# A nanobody against a Dabb family protein

An arginine stands out in the site studied here, on a Dabb family protein from Microbacteriaceae. It puts a positive charge on a strand beside a helical surface rich in alanine and valine.

Target sequence: MLKHIVTWKMNGETAADRAQQAGEVAAALRGMEGKIPQLKHLEVHVNELDGYDNWDVALITEFADADALAEYVVHPAHQEVVSIVKARSAGRAGVDATV

Starting nanobody: EVQLQASGGGLVQAGGSLRLSCAASGSGVSIFRMAWYRQSPGKERELVAKSLAGKTTYADSVKGRFTISNDAAKNTVDLQMNSLKPEDTAVYYCNALARSGDDWLVDYSQVWGQGTQVTVSS

Predicted complex (target, then binder):
């Protein structure tokens, strides 16, 4: 299985704004559940510990292989989430690893 | 934004060769997958070849005749087309799953180049 791990940093000016954005992004990501056949595992977390430089949202997903990940990338349900993230993100970091 | 520029099309006699090139431009471009598609009049666009994670895949109709190759340093992907047949006549499109450094804030997205006409005369 290919594990696709992504974190985002929200772009809001205040901590309250970034917390609201994180909730909106997390809800959008969770909304992909059941819509994308290639998406074998979906796990979303919002950062809970404040006061240092943690990022705001984490996505942990699993796919059969890189071709399945490519099908997820182009899927309309994922494309809707990309639009929501683009409006709210100040940073993205990703790791893809076979487990 | 990532942009794709395709080139190298033209008119060639059956049995001949052409090399198509697709260049990705943008600041800090990162490419997950590069592909070539083609579309003949009245038909749906079909995958010809792709390169993903070091693996190449070809449509059965072009195996042994076409070779996809990429240069990660230049963000280009080429399609070498040998032993061309009249049925290879189509508009060829390059496609990428990519993002630019200016778009590092989001996930990869699909980008299409403009088509380039390949015409194979009998």
């Amino acid at each position: 299985m290919l594990k696709h791990i992504v974190t985002w940093k929200m772009n809001g000016e205040t901590a309250a704004d970034r917390a609201q954005q994180a909730g909106e992004v997390a809800a959008a990501l969770r909304g992909m559940e059941g819509k994308i056949p290639q998406l074998k595992h979906l796990e979303v977390h919002v950062n809970e510990l404040d006061g240092y430089d943690n990022w705001d949202v984490a996505l942990i997903t699993e796919f059969a292989d890189a071709d399945a990940l490519a099908e997820y990338v182009v899927h309309p349900a994922h494309q809707e989430v990309v639009s929501i993230v683009k409006a709210r993100s100040a940073g993205r970091a990703g790791v893809d690893a076979t487990v | 934004e990532v942009q794709l520029q395709a080139s190298g099309g033209g008119l060639v006699q059956a049995g001949g060769s052409l090399r198509l090139s697709c260049a990705a431009s943008g600041s800090g471009v990162s490419i997950f997958r590069m592909a070539w598609y083609r579309q003949s009049p009245g038909k749906e666009r079909e995958l010809v070849a792709k390169s993903l994670a070091g693996k190449t895949t070809y449509a059965d109709s072009v195996k042994g005749r076409f070779t996809i190759s990429n240069d990660a340093a230049k963000n280009t992907v080429d399609l070498q087309m040998n032993s061309l047949k009249p049925e290879d006549t189509a508009v060829y499109y390059c496609n990428a799953l990519a993002r630019s450094g200016d778009d590092w804030l989001v996930d990869y997205s699909q980008v299409w180049g403009q088509g380039t006409q390949v015409t194979v005369s009998s």

Every structure and outcome below reflects a computed prediction, not a laboratory measurement. Numbering runs sequentially along each chain, with no antibody scheme, and all substitutions are in the nanobody.

The arginine is target R92. At the start it forms a salt bridge with binder D107 and lies near the like charge of binder R99, both in CDR3. Binder W104, L105 and V106 line the neighbouring strand, loop and helix. On the helical face, binder F32, L52, L97 and Q110 supply packing, while binder K50 pairs with target D67. Each candidate is built from the running best and compared with it.

## The helical face

The first candidate combines F32L, L52I and Y108R, and the modelled interaction gets weaker. In the starting design, F32 in CDR1 rests on target L69 and A70, L52 in CDR2 rests on target A66 and D67, and Y108 in CDR3 grazes target V73 and H78. The candidate has no reliable pose. Losing a ring, moving a branch point or adding a positive charge could each be responsible. The starting design remains the running best.

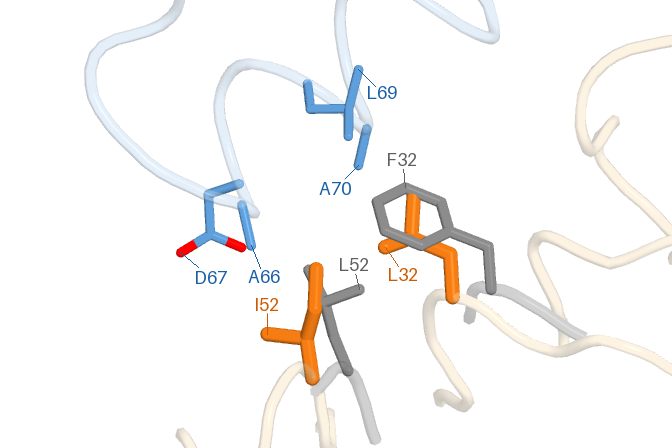
F32L and L52I near target A66, D67, L69 and A70, with old side chains gray, new ones orange and target residues blue. Here and below, any dashes link polar atoms that lie close in one sampled model; only those that persist from model to model count as bonds in the text.

## CDR3 between helix and strand

D103I, L105D and V106G together are predicted to strengthen binding. Position 103 trades a light touch on target K86 for one on A90. L105 packed on target S89 and A90 and hydrogen-bonded to S89 through the backbone, whereas D105 only brushes K86. V106 lay against target V82, V85 and K86 with a backbone hydrogen bond to R92; G106 makes its backbone bond to target W8.

Binder R99 and Y108 now pack on target R92, and binder D107 on target V82. Glycine's small size and flexibility may let the loop settle differently, though no substitution is isolated here. This candidate becomes the running best.

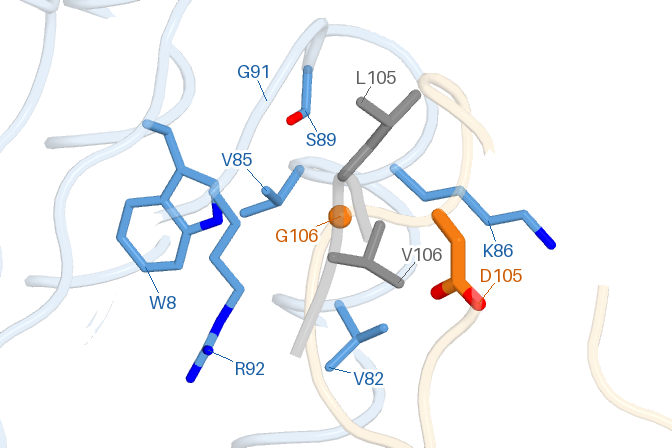
V106G and L105D with target W8, V82, V85, K86, S89 and R92.

With W104Q, G106I and S109Y, the modelled interaction weakens. W104 skimmed target K86 and S89, and Q104 skims only K86. S109 lay lightly against target V73, Q79 and V82, and Y109 keeps just Q79. I106 packs on target V85, K86 and S89, but its backbone bond returns from W8 to R92. This resembles the earlier valine arrangement, which may be part of the cost. The candidate is dropped.

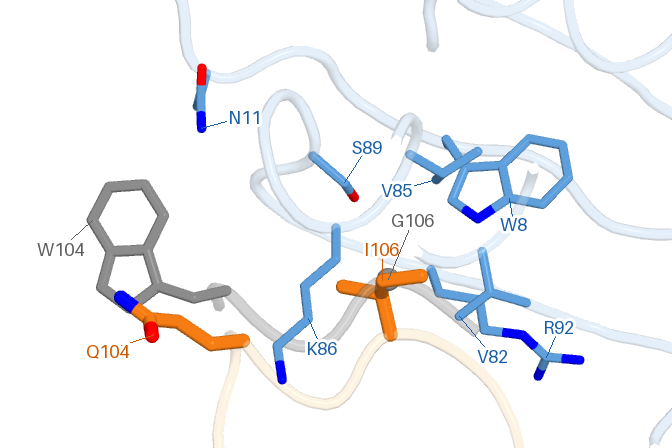
G106I and W104Q among target W8, V85, K86, S89 and R92.

W104L, G106F and Q110D are predicted to weaken binding greatly. The running best has W104 at the edge of the site, G106 bonded to target W8 and Q110 against target V74; the candidate's placement is too uncertain to read contacts from. A ring may crowd position 106, and a carboxylate is a poor partner for valine. None of these substitutions is kept.

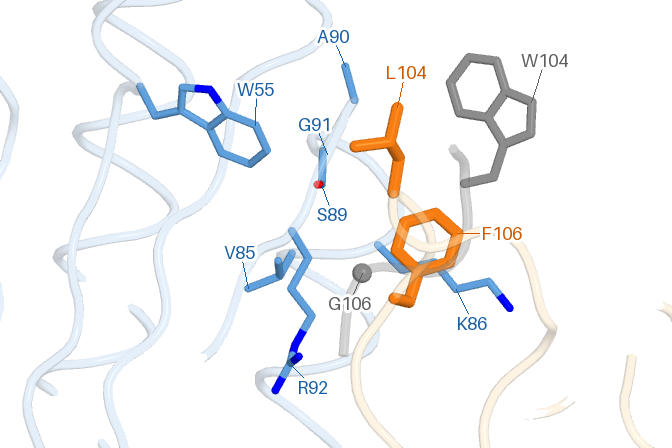
G106F and W104L beside target V85, K86, S89, A90, G91 and R92.

## The patch around target A70

F32Y with L52F makes the modelled interaction much weaker. F32 covered target L69 and A70, and L52 covered A66 and D67, but no dependable pose remains. Both replacements are larger, and tyrosine brings a hydroxyl to a nonpolar surface, so crowding or a stranded polar group is plausible. The running best stands.

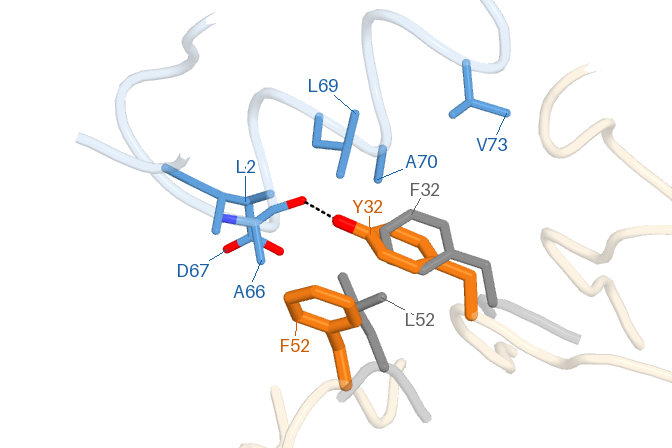
F32Y and L52F facing target A66, D67, L69, A70 and V73.

L97G alone is predicted to weaken binding sharply. This leucine near the base of CDR3 spans target A70, V73 and V74, and without it the nanobody cannot be placed with confidence. Glycine removes the side chain and loosens the backbone, so the result suggests that leucine is a hydrophobic anchor, a support for the loop, or both. L97 stays.

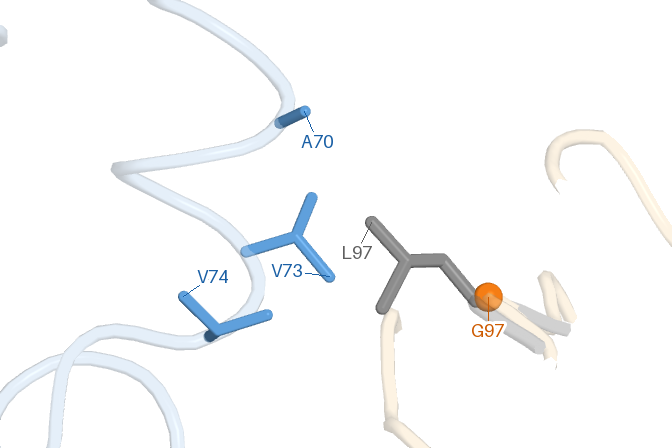
L97G, laid onto the earlier design's pose, with target A70, V73 and V74.

For F32L, L97Q and G106P, the modelled interaction is far weaker. The pose is unresolved, and the earlier contacts with target L69, A70, V73, V74 and W8 can no longer be assigned. Leucine offers less surface than phenylalanine, glutamine is polar, and proline restricts the backbone and lacks an amide hydrogen. Any could contribute, and all are discarded.

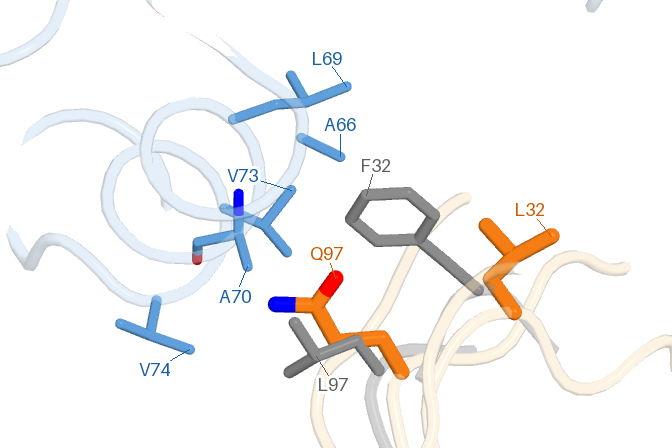
L97Q and F32L, laid onto the earlier design's pose, near target A66, L69, A70, V73 and V74.

Pairing L52Y with L97G also brings a large predicted weakening of binding. The leucines lay on target A66 and D67 and on A70, V73 and V74, respectively, and the candidate has no convincing pose. Since L97G does this by itself, we learn little about tyrosine at 52. Both leucines are retained.

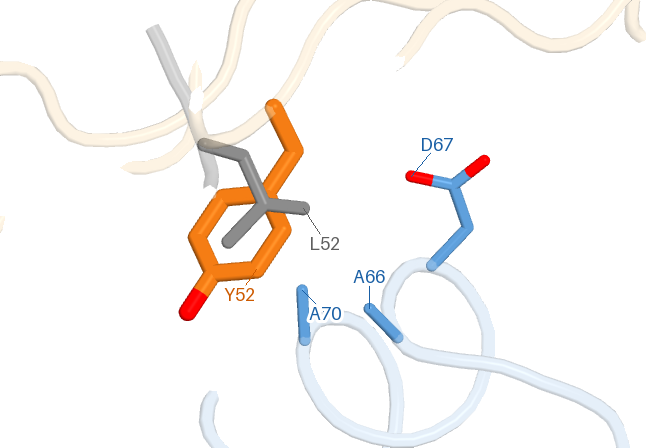
L52Y next to target A66, D67 and A70.

## CDR3 from target V73 to R92

S109H is predicted to strengthen binding. Serine grazed target V73, Q79 and V82, while histidine grazes only V73 and V82. The substitution is isolated, but these faint contacts do not explain the gain. H109 joins the running best.

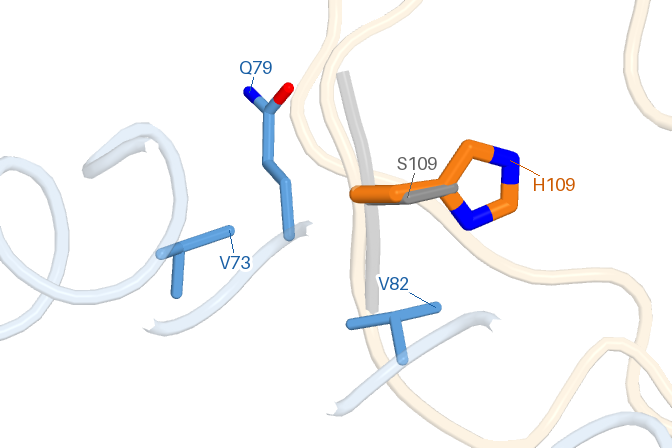
S109H with target V73, Q79 and V82.

Under G106M, the modelled interaction becomes much weaker. Methionine packs on target S89, G91 and R92, yet the backbone bond shifts from W8 to R92, and binder D107 loses its packing on target W8. Valine and isoleucine bonded to R92 too. A side chain here seems to hold the loop away from W8, at a cost that extra packing does not repay. Glycine is kept.

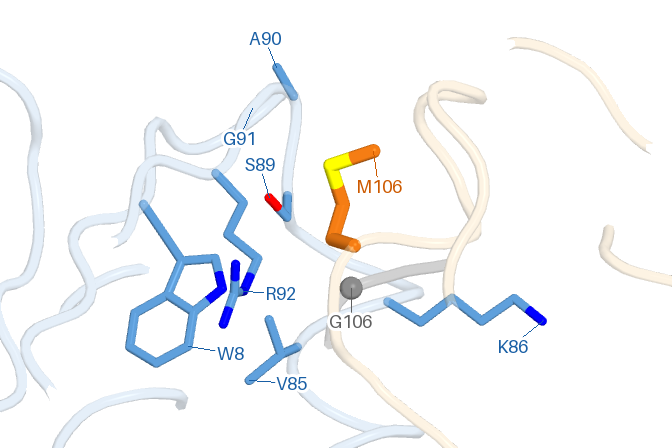
G106M amid target W8, S89, G91 and R92.

R99Y and W104F together make the modelled interaction stronger. Y99 packs on target R92 as arginine did, without the repulsion between like charges, and an aromatic ring suits the flat guanidinium group. W104 only brushed target N11, K86 and S89, whereas the smaller F104 lies on A90 and G91, where minimal side chains leave room for a ring. Binder D105 also gains packing on target K86. The credit cannot be divided, and both substitutions enter the running best.

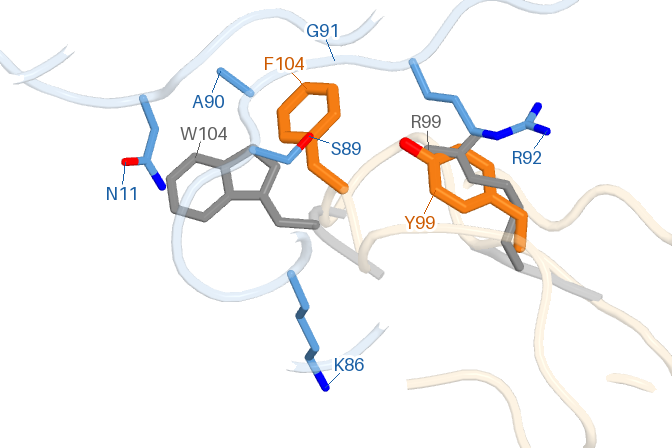
W104F and R99Y with target N11, K86, S89, A90, G91 and R92.

## The base of CDR3 and CDR2

L97P with Y99S is predicted to weaken binding severely. L97 covered target A70, V73 and V74, and Y99 leaned on R92; the candidate yields no trustworthy pose. Both replacements are shorter, and proline also constrains the backbone, so packing may suffer on helix and strand at once. Neither is adopted.

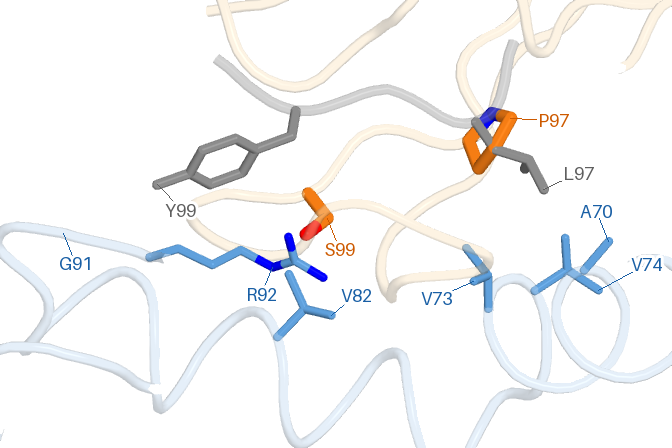
L97P and Y99S, laid onto the earlier design's pose, near target A70, V73, V74 and R92.

L52R leaves the modelled interaction far weaker. Leucine sat on target A66 and D67, and although arginine might seem a natural partner for the aspartate, no reliable pose emerges. Binder K50 already pairs with D67, so another long cation may add repulsion while giving up compact packing. L52 remains.

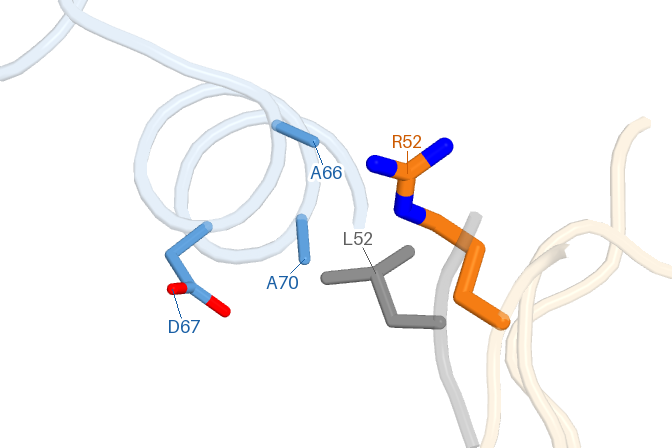
L52R, laid onto the earlier design's pose, beside target A66, D67 and A70.

## Around target W8, K86 and R92

G106N is predicted to weaken binding markedly. Glycine made the backbone bond to target W8, and with asparagine the pose is uncertain. Since a modest polar side chain fares badly, as the longer nonpolar methionine does, the constraint is probably space or backbone shape. The running best is unchanged.

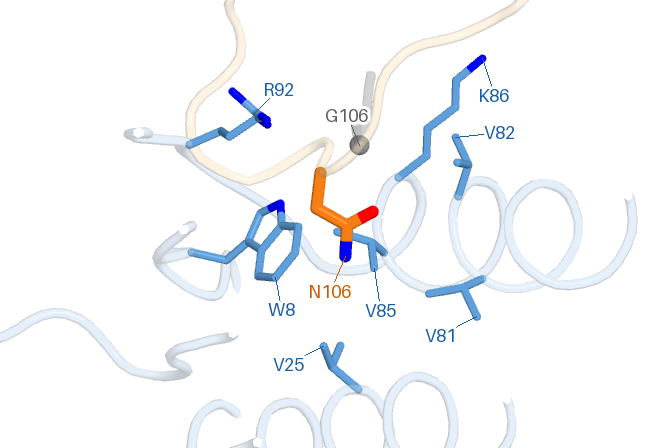
G106N, laid onto the earlier design's pose, with target W8, V82, V85, K86 and R92.

With D105S and Y108L, the modelled interaction gets much weaker. D105 packed on target K86 and Y108 on target R92, and no firm pose survives their replacement. The likely losses are a negative charge near lysine and a ring against arginine, in unknown proportions. The pair is rejected.

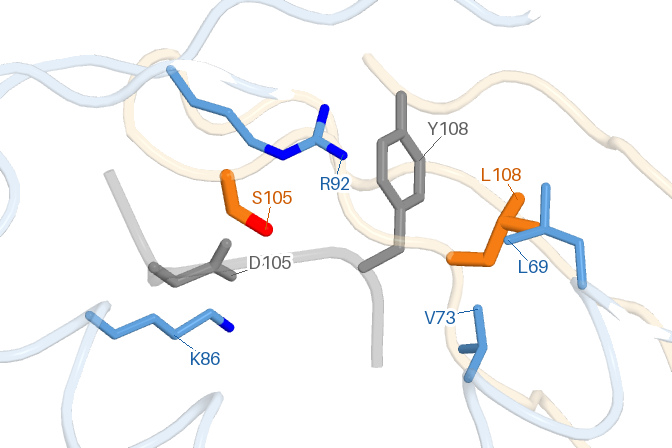
D105S and Y108L near target L69, V73, K86 and R92.

Y108W is predicted to weaken binding substantially. Tyrosine packed on target R92, but tryptophan lies on V73. Other binder residues lose packing as well: F32 on target V73, D105 on K86 and D107 on W8. The larger ring appears to unsettle the wider interface, so being aromatic is not enough. Y108 is kept.

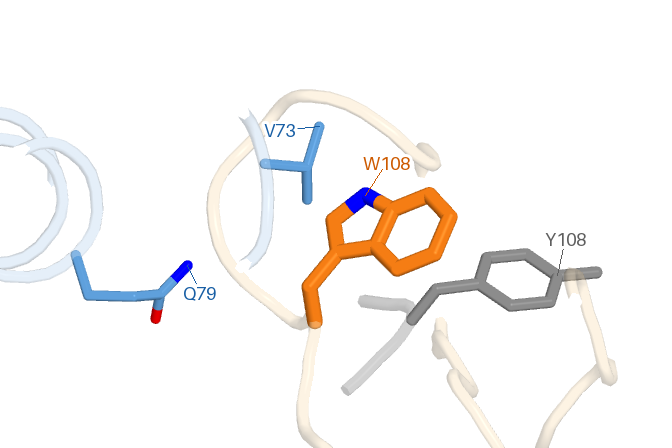
Y108W, with the old binder laid onto the new pose, near target V73 and Q79.

## What this target wants

The best design overall carries R99Y, D103I, W104F, L105D, V106G and S109H. Its modelled interaction is much stronger than that of the starting design, and its interface is predicted with confidence.

Final nanobody: EVQLQASGGGLVQAGGSLRLSCAASGSGVSIFRMAWYRQSPGKERELVAKSLAGKTTYADSVKGRFTISNDAAKNTVDLQMNSLKPEDTAVYYCNALAYSGDIFDGDYHQVWGQGTQVTVSS

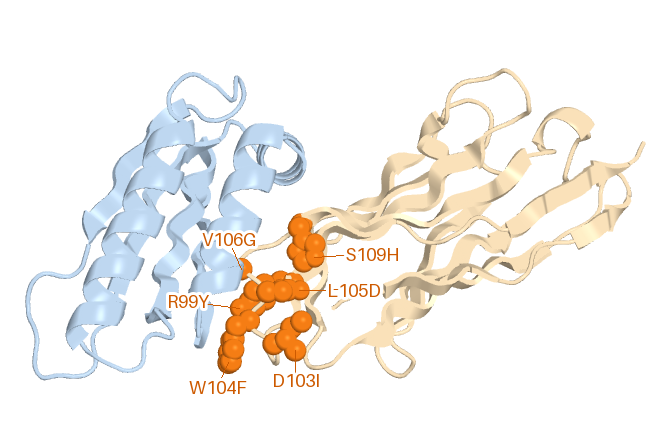
The whole final complex, with the target pale blue, the binder pale orange and side chains that differ from the start as orange spheres.

On the helical face, the predictions favor fitted hydrophobic side chains: binder L97 across target A70, V73 and V74, L52 on A66 and D67, and F32 on L69, A70 and V73. Single substitutions support both leucines, while F32, like Q110 on target V74, is changed only in combinations.

Toward the strands, they favor glycine at binder 106 for the backbone bond to target W8, tyrosines at 99 and 108 against target R92, and phenylalanine at 104 over target A90 and G91. Of these, only 106 and 108 are tested alone. Histidine is preferred to serine at 109, for unclear reasons.

Complementary charges complete the modelled interface. Binder D107 forms a salt bridge with target R92, hydrogen-bonds to H78 and packs on W8, H78 and V82. Binder K50 pairs with target D67, and framework residue E1 with target K86, on which binder D105 also packs. E1, K50 and D107 are never varied, so their importance is inferred from contacts.

The predictions disfavor a side chain at binder 106, loss of the leucine at 97, arginine at 52 and tryptophan at 108. More tentatively, they argue against a positive charge at 99 facing target R92.